The target is a TfoX N-terminal domain-containing protein from Candidatus Glassbacteria.

Target sequence: MAWQKPSAQLSGLLAGALAGLACEMRLTFGCPAFYTPGGNLFCGVFENNIFMRLSEPDREQFLQAFPGSAAFEPMKGKPMREYVVPPPELPAELEKLELWLKRSLDYAASLPAKKKKK

Starting nanobody, numbered sequentially along the chain: QVQLQESGGGLVQPGGSLRLSCSASGSISDFDFLGWYRQALGKQRELVANIFLEDSIFYIDSVKGRFTISRDNAKNMVYLQMNSLKPEDTAVYFCNAINMRSDTSRGIQGYWGQGTQVTVSS

In silico complex, binder last:
């Protein structure tokens, strides 16, 4: 089974938009996935789409602002409730992308930290 | 701290070629993103081309087939070969390198060069 490689365009835009913010990237099945210092996933690139984790109020506002958004459903039949997939016009507007990614990071950073043993 | 320095810009006629170089003061093999941006007078900076991880290469549509990004890890160099240049390619070109897998306490670490001017006379 061959996975579609993550979009180089979206990966670059996402990396640029997150530069200087308190987060780290990990590869999850070869796809860039970004985590808070507390170990909570908040955004990434899956194939040709960005996905973002948002609070319920921000998700409602997001879906009204970007009607072409989709649910994030990397496994068919199992959508990830807190995540949205923005339509192409959001990545095309870098300043808006930066704002929504910051909201995503802030939400995920407010969540309980996951354990990390070292 | 990594320092990036661009070179190879200049004045060319339409249809001409330039090769931009980006010299890094440290190892570029640790960077997950290596890219070239450009900023034309009065416009926002835009991504032109990038290498993500080892082999994921992107170009904006307006430069596909004309520009080629590459790197030489042994020399800590990133290149942008620009062929068939057009007046709309006139801009300051910036090299960018980002380490995305560093310790989360330091965050994603991004570095920029000072830029090199490319002018394509009409």
């Amino acid at each position: 089974m061959a996975w579609q490689k993550p979009s180089a365009q979206l990966s670059g835009l996402l990396a640029g938009a997150l530069a200087g913010l308190a987060c780290e990237m990990r590869l999850t099945f070869g796809c860039p996935a970004f985590y808070t210092p507390g170990g909570n996933l908040f955004c990434g690139v899956f194939e040709n789409n960005i996905f973002m984790r948002l609070s319920e109020p921000d998700r409602e506002q997001f879906l009204q602002a970007f009607p072409g958004s989709a649910a994030f459903e990397p496994m068919k039949g199992k959508p990830m409730r807190e995540y949205v997939v923005p339509p192409p016009e959001l990545p095309a507007e870098l300043e808006k992308l930066e704002l929504w990614l910051k909201r995503s990071l802030d939400y995920a950073a407010s969540l309980p930290a996951k354990k990390k043993k070292k | 701290q990594v320092q990036l320095q661009e070179s190879g810009g200049g004045l060319v006629q339409p249809g001409g070629s330039l090769r931009l170089s980006c010299s890094a003061s440290g190892s570029i093999s640790d960077f997950d993103f290596l890219g070239w941006y450009r900023q034309a007078l009065g416009k926002q900076r835009e991504l032109v081309a990038n290498i993500f991880l080892e082999d994921s290469i992107f170009y904006i549509d307006s430069v596909k087939g004309r520009f080629t990004i590459s790197r030489d890890n042994a020399k800590n160099m990133v290149y942008l070969q620009m062929n068939s240049l057009k007046p709309e390619d006139t801009a300051v070109y910036f090299c960018n390198a980002i380490n995305m897998r560093s310790d989360t306490s330091r965050g994603i670490q991004g570095y920029w060069g000072q830029g090199t001017q490319v002018t394509v006379s009409s």

All structures and binding outcomes here are computed predictions, and none has been measured.

## Trial 1: S56→N

S56→N, in the binder's CDR2, far outperforms the starting design in silico. Serine only grazes target A8, whereas asparagine lies against it and hydrogen-bonds to the backbone of target P6. Binder N50 and F52 also settle against A8, with N50 bonding to its backbone. The longer polar side chain probably anchors CDR2 where the target's loop leads into a helix. This variant becomes the working design.

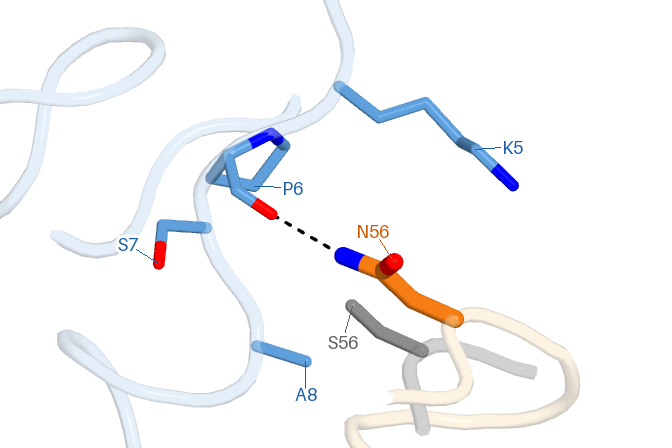
S56→N beside target K5, P6, S7 and A8, with the old side chain gray, the new one orange and target residues blue. Here and below, any dashes link polar atoms that lie close in one sampled model; the discussion ignores those that don't recur across predictions.

## Trial 2: G107→S

G107→S, in CDR3, ranks about level with the working design. Like glycine, serine only skims the target loop from L21 to C23. Binder R106 gains a backbone hydrogen bond with target C23, but to no evident benefit, so glycine stays.

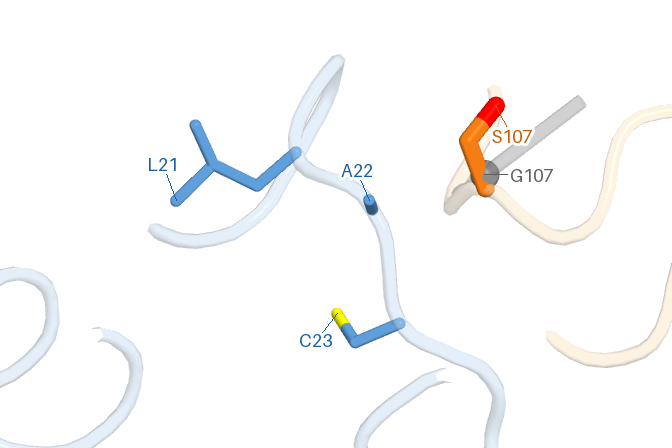
G107→S near target L21, A22 and C23.

## Trial 3: F58→L

The CDR2 edit F58→L brings a large predicted loss and is dropped. Phenylalanine rests against Q9 on the target helix, and with leucine the complex cannot be modelled reliably. A broad, flat ring may cover this surface in a way that a smaller, branched side chain cannot.

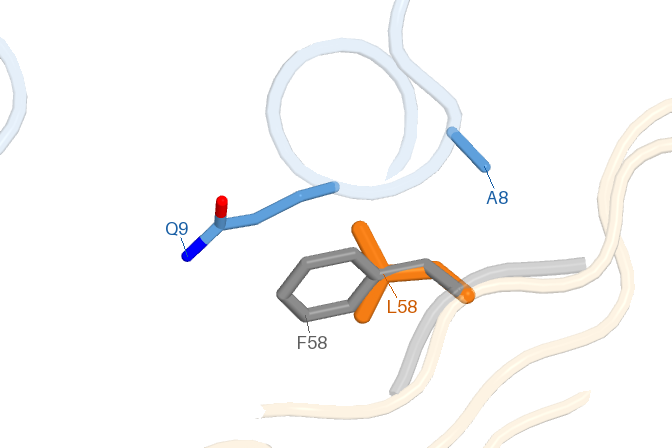
F58→L near target A8 and Q9, with the variant overlaid on the earlier design's pose.

## Trial 4: F52→Y

With F52→Y in CDR2, the design ranks far lower. Phenylalanine sits among target A8, S11 and P32, between helix and strand, while the tyrosine variant finds no convincing placement. The added hydroxyl may lack room or a polar partner there. F52 is retained.

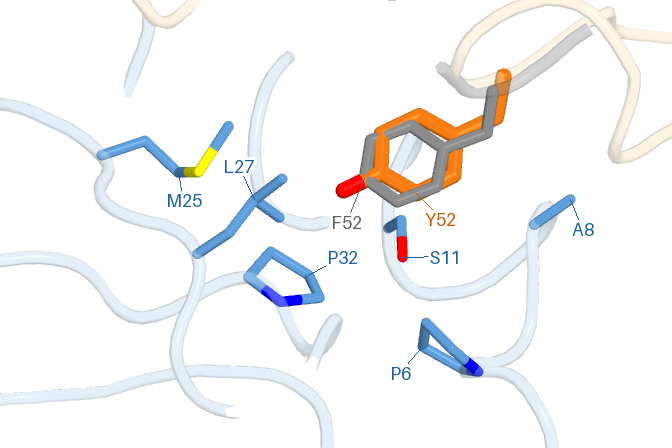
F52→Y with target P6, A8, S11, M25, L27 and P32.

## Trial 5: N50→H

N50→H, also in CDR2, underperforms by a wide margin in silico and is discarded. Histidine keeps both asparagine's contact with target A8 and its hydrogen bond to that backbone, while binder framework residue L47 loses its contact with target Q9. The bulkier ring may shift the binder against the helix, though the contacts hardly explain so large a drop.

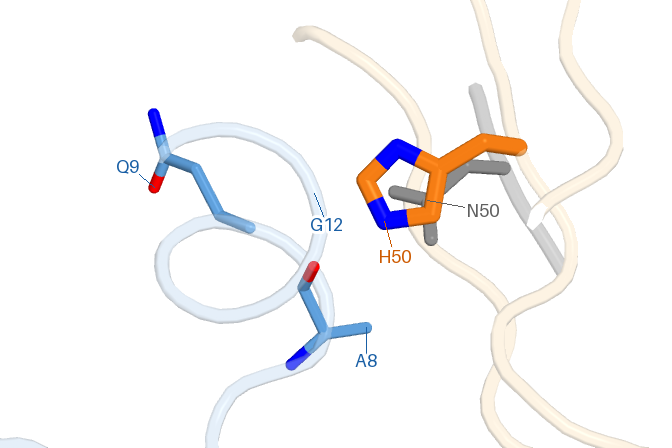
N50→H beside target A8, Q9 and G12.

## Trial 6: I108→T

A large predicted loss follows I108→T in CDR3. Isoleucine nestles among target L18, A19, C23, E24 and F34 and makes a backbone hydrogen bond with G20. Threonine bonds to the backbones of L18 and G20 but gives up the packing. Polar bonds apparently cannot replace filling this mostly hydrophobic site, and I108 remains.

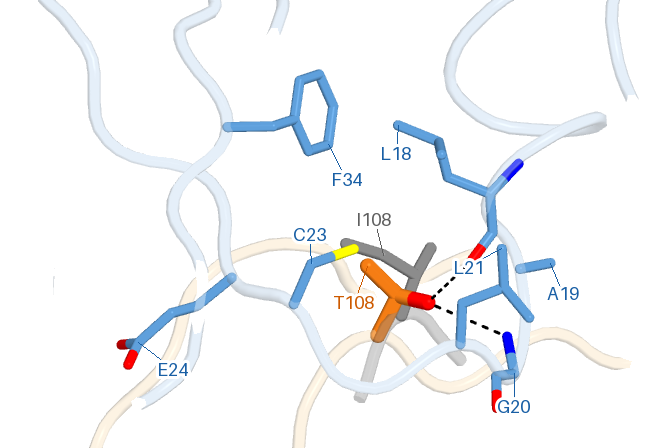
I108→T among target L18, A19, G20, L21, C23, E24 and F34.

## Trial 7: F52→L

F52→L leaves the ranking essentially unchanged. Leucine holds on to target A8 and S11 but no longer reaches P32. Elsewhere, binder I108 picks up target A15 and binder N56 eases away from A8. Taken with the tyrosine result, this suggests that position 52 needs a nonpolar side chain that fits, aromatic or otherwise. The working design keeps phenylalanine.

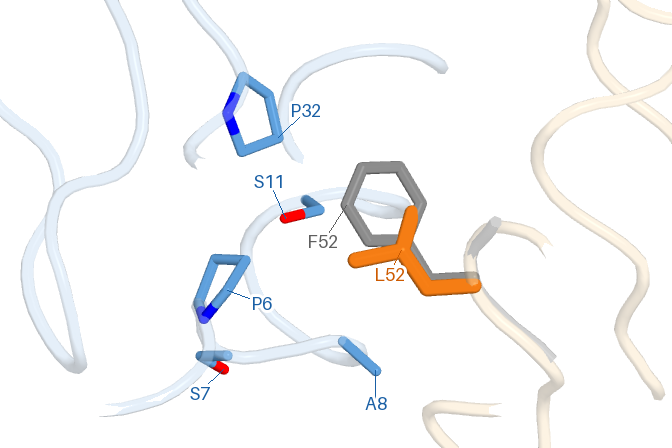
F52→L with target P6, S7, A8, S11 and P32.

## Trial 8: D32→M

D32→M, in CDR1, yields neither a clear predicted gain nor a loss. Aspartate lies against target M25, while methionine, though hydrophobic, only brushes M25 and L27. Binder F33 gains target S11 and A15, and binder F52 gains P6. In exchange, binder L53 loses target L27, I108 loses target L18, and M100 loses its backbone bond with target M25. These shifts may cancel out, and the edit is left behind.

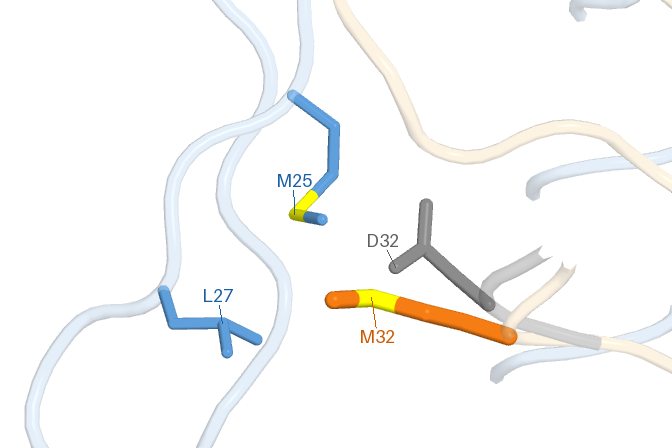
D32→M near target M25 and L27.

## Trial 9: L53→I

The CDR2 edit L53→I ranks lower and is set aside. Leucine leans on L27 in a target strand, which isoleucine scarcely reaches. Branching closer to the backbone may suit this spot less well, although the same contact disappears in trial 8 without a net penalty.

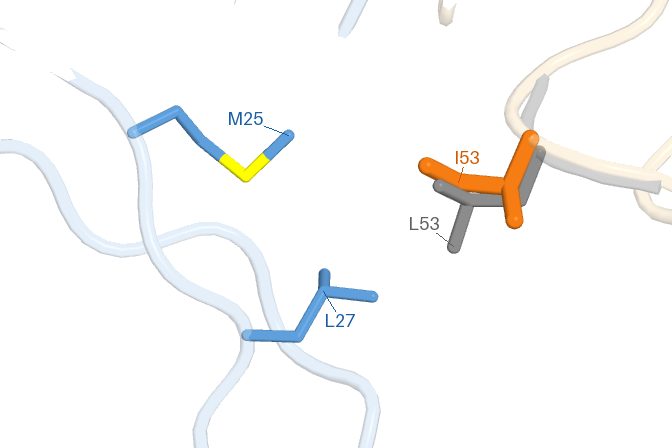
L53→I near target M25 and L27.

## Trial 10: F33→P

F33→P, in CDR1, underperforms heavily in silico. Phenylalanine covers G12 on the target helix, whereas proline makes only glancing contact with G12 and A15. Binder N50 loses its hydrogen bond and packing at target A8, and binder F52 loses P32, while binder L47 gains target L13. Proline's short ring and constrained backbone probably unsettle the neighboring CDR2 contacts. The edit is not kept.

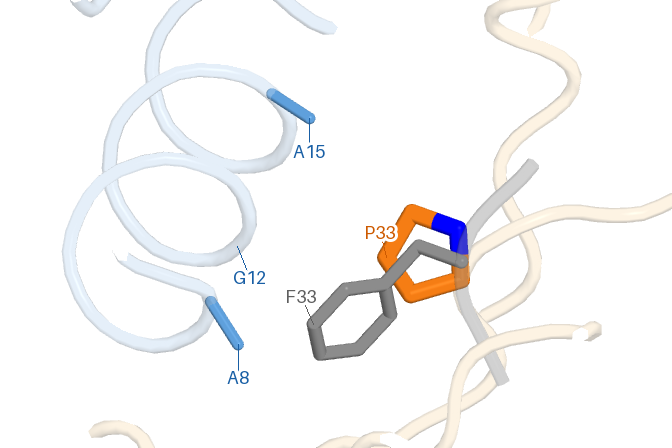
F33→P facing target A8, G12 and A15.

## Trial 11: N56→A

N56→A produces a predicted loss, so asparagine stays. Alanine cannot hydrogen-bond to the backbone of target P6 and only grazes A8, much like the original serine. Both short side chains trail asparagine, which suggests that this position needs reach as well as polarity.

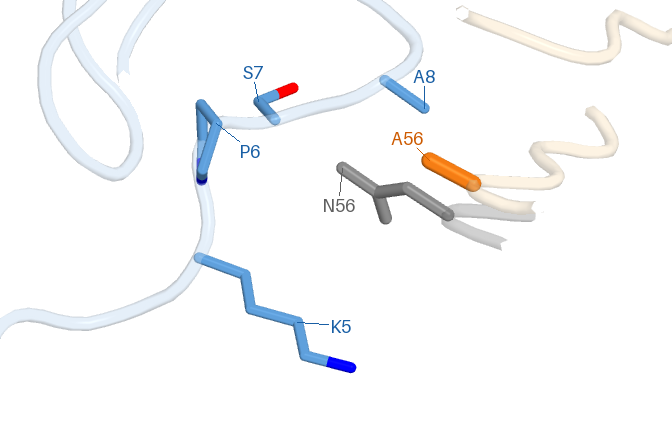
N56→A beside target K5, P6, S7 and A8.

## Trial 12: N50→Y

The N50→Y variant ranks far below the working design and is dropped. Asparagine fits against target A8 and bonds to its backbone, but tyrosine gives no dependable model of the complex. Since histidine also fares badly, space beside the helix is probably too tight for a ring.

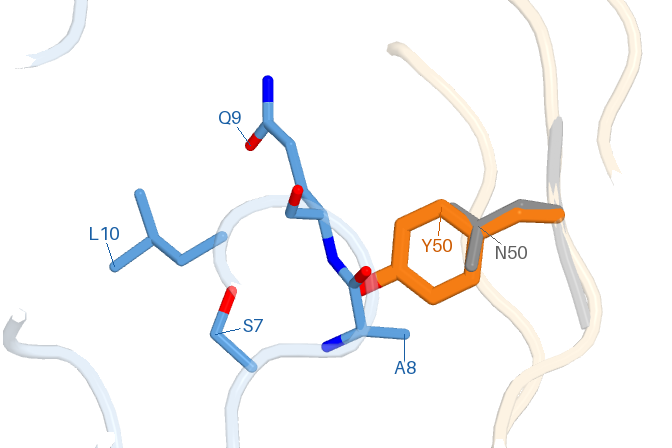
N50→Y near target S7, A8, Q9 and L10, with the variant overlaid on the earlier design's pose.

## Trial 13: F58→L/D103→Q

Together, F58→L/D103→Q give a large predicted loss, and neither is carried forward. Binder F58 normally rests on target Q9, and D103 in CDR3 lies at the fringe of target E24, but the variant has no reliable binding arrangement. Removing an acid near another acid is chemically plausible. However, F58→L alone does similar damage, so the effect of D103→Q remains unknown.

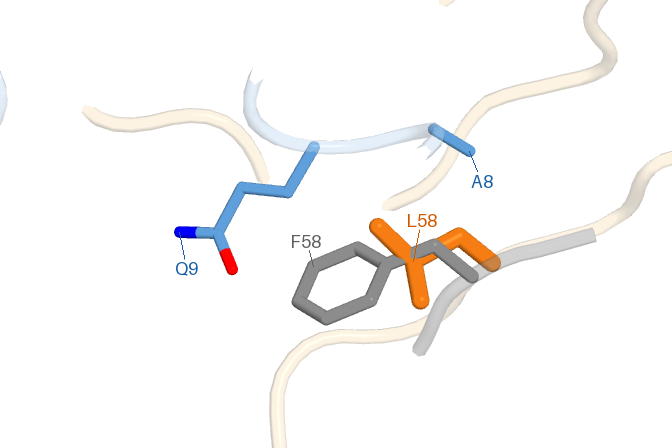
F58→L, one of the paired edits, near target A8 and Q9.

## Trial 14: F58→M

F58→M underperforms the working design in silico. Methionine trades the ring's packing on target Q9 for faint contact with A8 and Q9. Binder N50 also loses its bond to the A8 backbone, and binder N56 its packing on A8. The penalty is milder than with leucine, but both results point to a need for the aromatic face, and F58 stays.

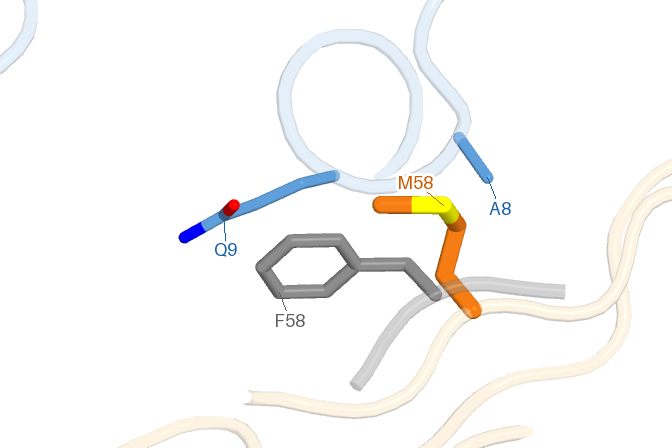
F58→M near target A8 and Q9.

## Trial 15: F33→I

F33→I ranks higher and enters the working design. Isoleucine keeps phenylalanine's contact with target G12 and adds S11. Binder F52 gains target P6, although binder L53 loses L27. Glycine leaves the helix surface open, and a compact hydrophobic side chain may fit it more snugly than phenylalanine while covering more than proline does.

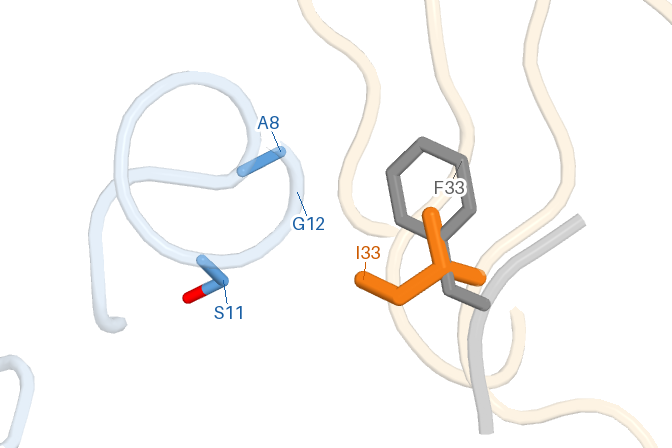
F33→I facing target A8, S11 and G12.

## Trial 16: M100→F

In CDR3, M100→F leads to a predicted loss. Methionine spans target A15 on the helix and M25 and F34 on the strands, while phenylalanine retains only M25. A flexible chain seems to follow this hydrophobic surface better than a rigid ring, and M100 is retained.

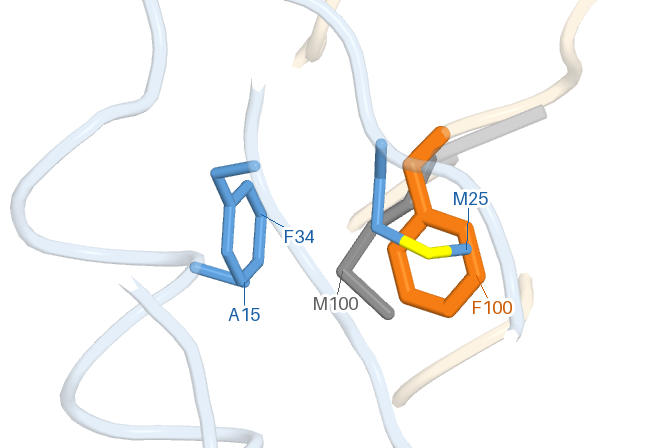
M100→F among target A15, M25 and F34.

## Trial 17: Q109→L/G110→E

The CDR3 pair Q109→L/G110→E outperforms the working design in silico, and both edits are adopted. Neither glutamine nor leucine at 109 touches the target consistently. At 110, glycine skims target A19, and glutamate extends that light contact to G16. Binder L53 also regains target L27. These small changes do not clearly explain the gain, which may involve the shape of CDR3 and cannot be assigned to either edit.

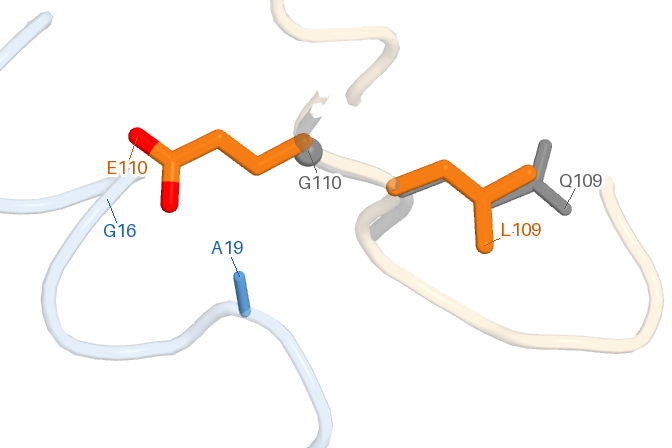
Q109→L/G110→E, shown with target G16 and A19.

## Trial 18: G107→R

G107→R delivers a predicted gain and is kept. Where glycine only brushes target C23, arginine lies along L21 and A22 and hydrogen-bonds to the backbone of G20. Binder R106 and I108 add backbone bonds with target C23 and L21, respectively, and binder D32 gains contact with M25. Serine at 107 also brought the R106 bond, without a gain, so arginine's long reach across the loop is the likelier explanation.

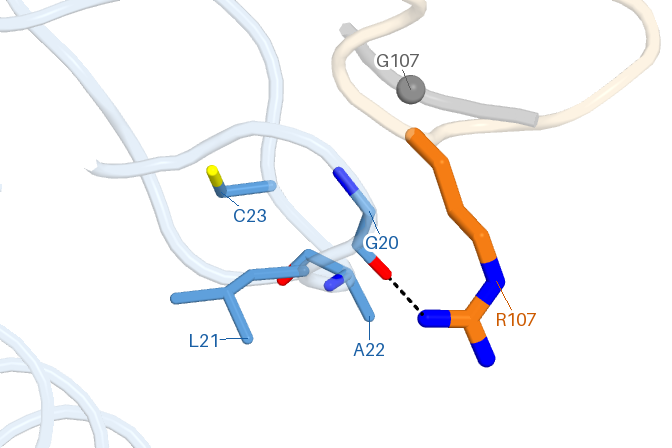
G107→R along target G20, L21, A22 and C23.

## What the predictions favor

The best design carries F33→I/S56→N/G107→R/Q109→L/G110→E. It ranks far higher than the starting nanobody, and its interface is modelled with confidence.

Final sequence: QVQLQESGGGLVQPGGSLRLSCSASGSISDFDILGWYRQALGKQRELVANIFLEDNIFYIDSVKGRFTISRDNAKNMVYLQMNSLKPEDTAVYFCNAINMRSDTSRRILEYWGQGTQVTVSS

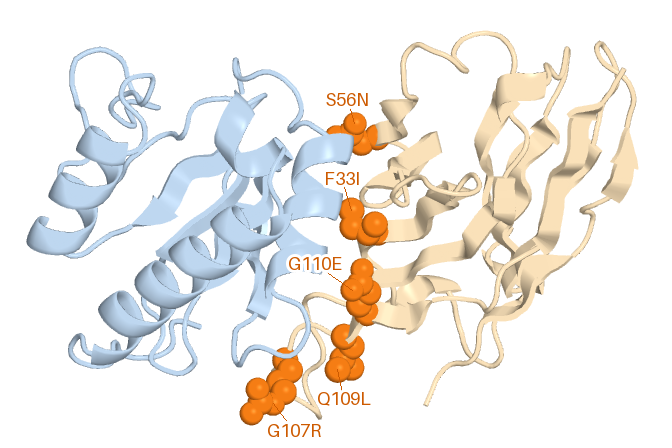
The final complex, with the target pale blue, the binder pale orange and the side chains that differ from the start as orange spheres.

Along target P6 to G12, the predictions favor a close fit with hydrogen bonds to the backbone. Binder asparagines at 50 and 56 bond to A8 and P6, phenylalanine at 58 covers Q9, and isoleucine at 33 fits over S11 and G12. Position 52 suits a nonpolar side chain, with leucine about as good as phenylalanine, and leucine is preferred at 53 beside target L27.

In CDR3, they favor flexible methionine at 100 across target A15, M25 and F34, and hydrophobic isoleucine at 108 among L18, A19, C23 and F34. Long, hydrogen-bonding arginine at 107 suits the target's G20 to C23 loop. Binder L109 and E110 are supported only as a pair, and D103 remains near like-charged target E24, with no edit tested there in isolation.

The substitutions to avoid, on these predictions, are rings at binder positions 50 and 100, tyrosine at 52, proline at 33, isoleucine at 53, short side chains at 56, leucine or methionine at 58, and polar threonine at 108.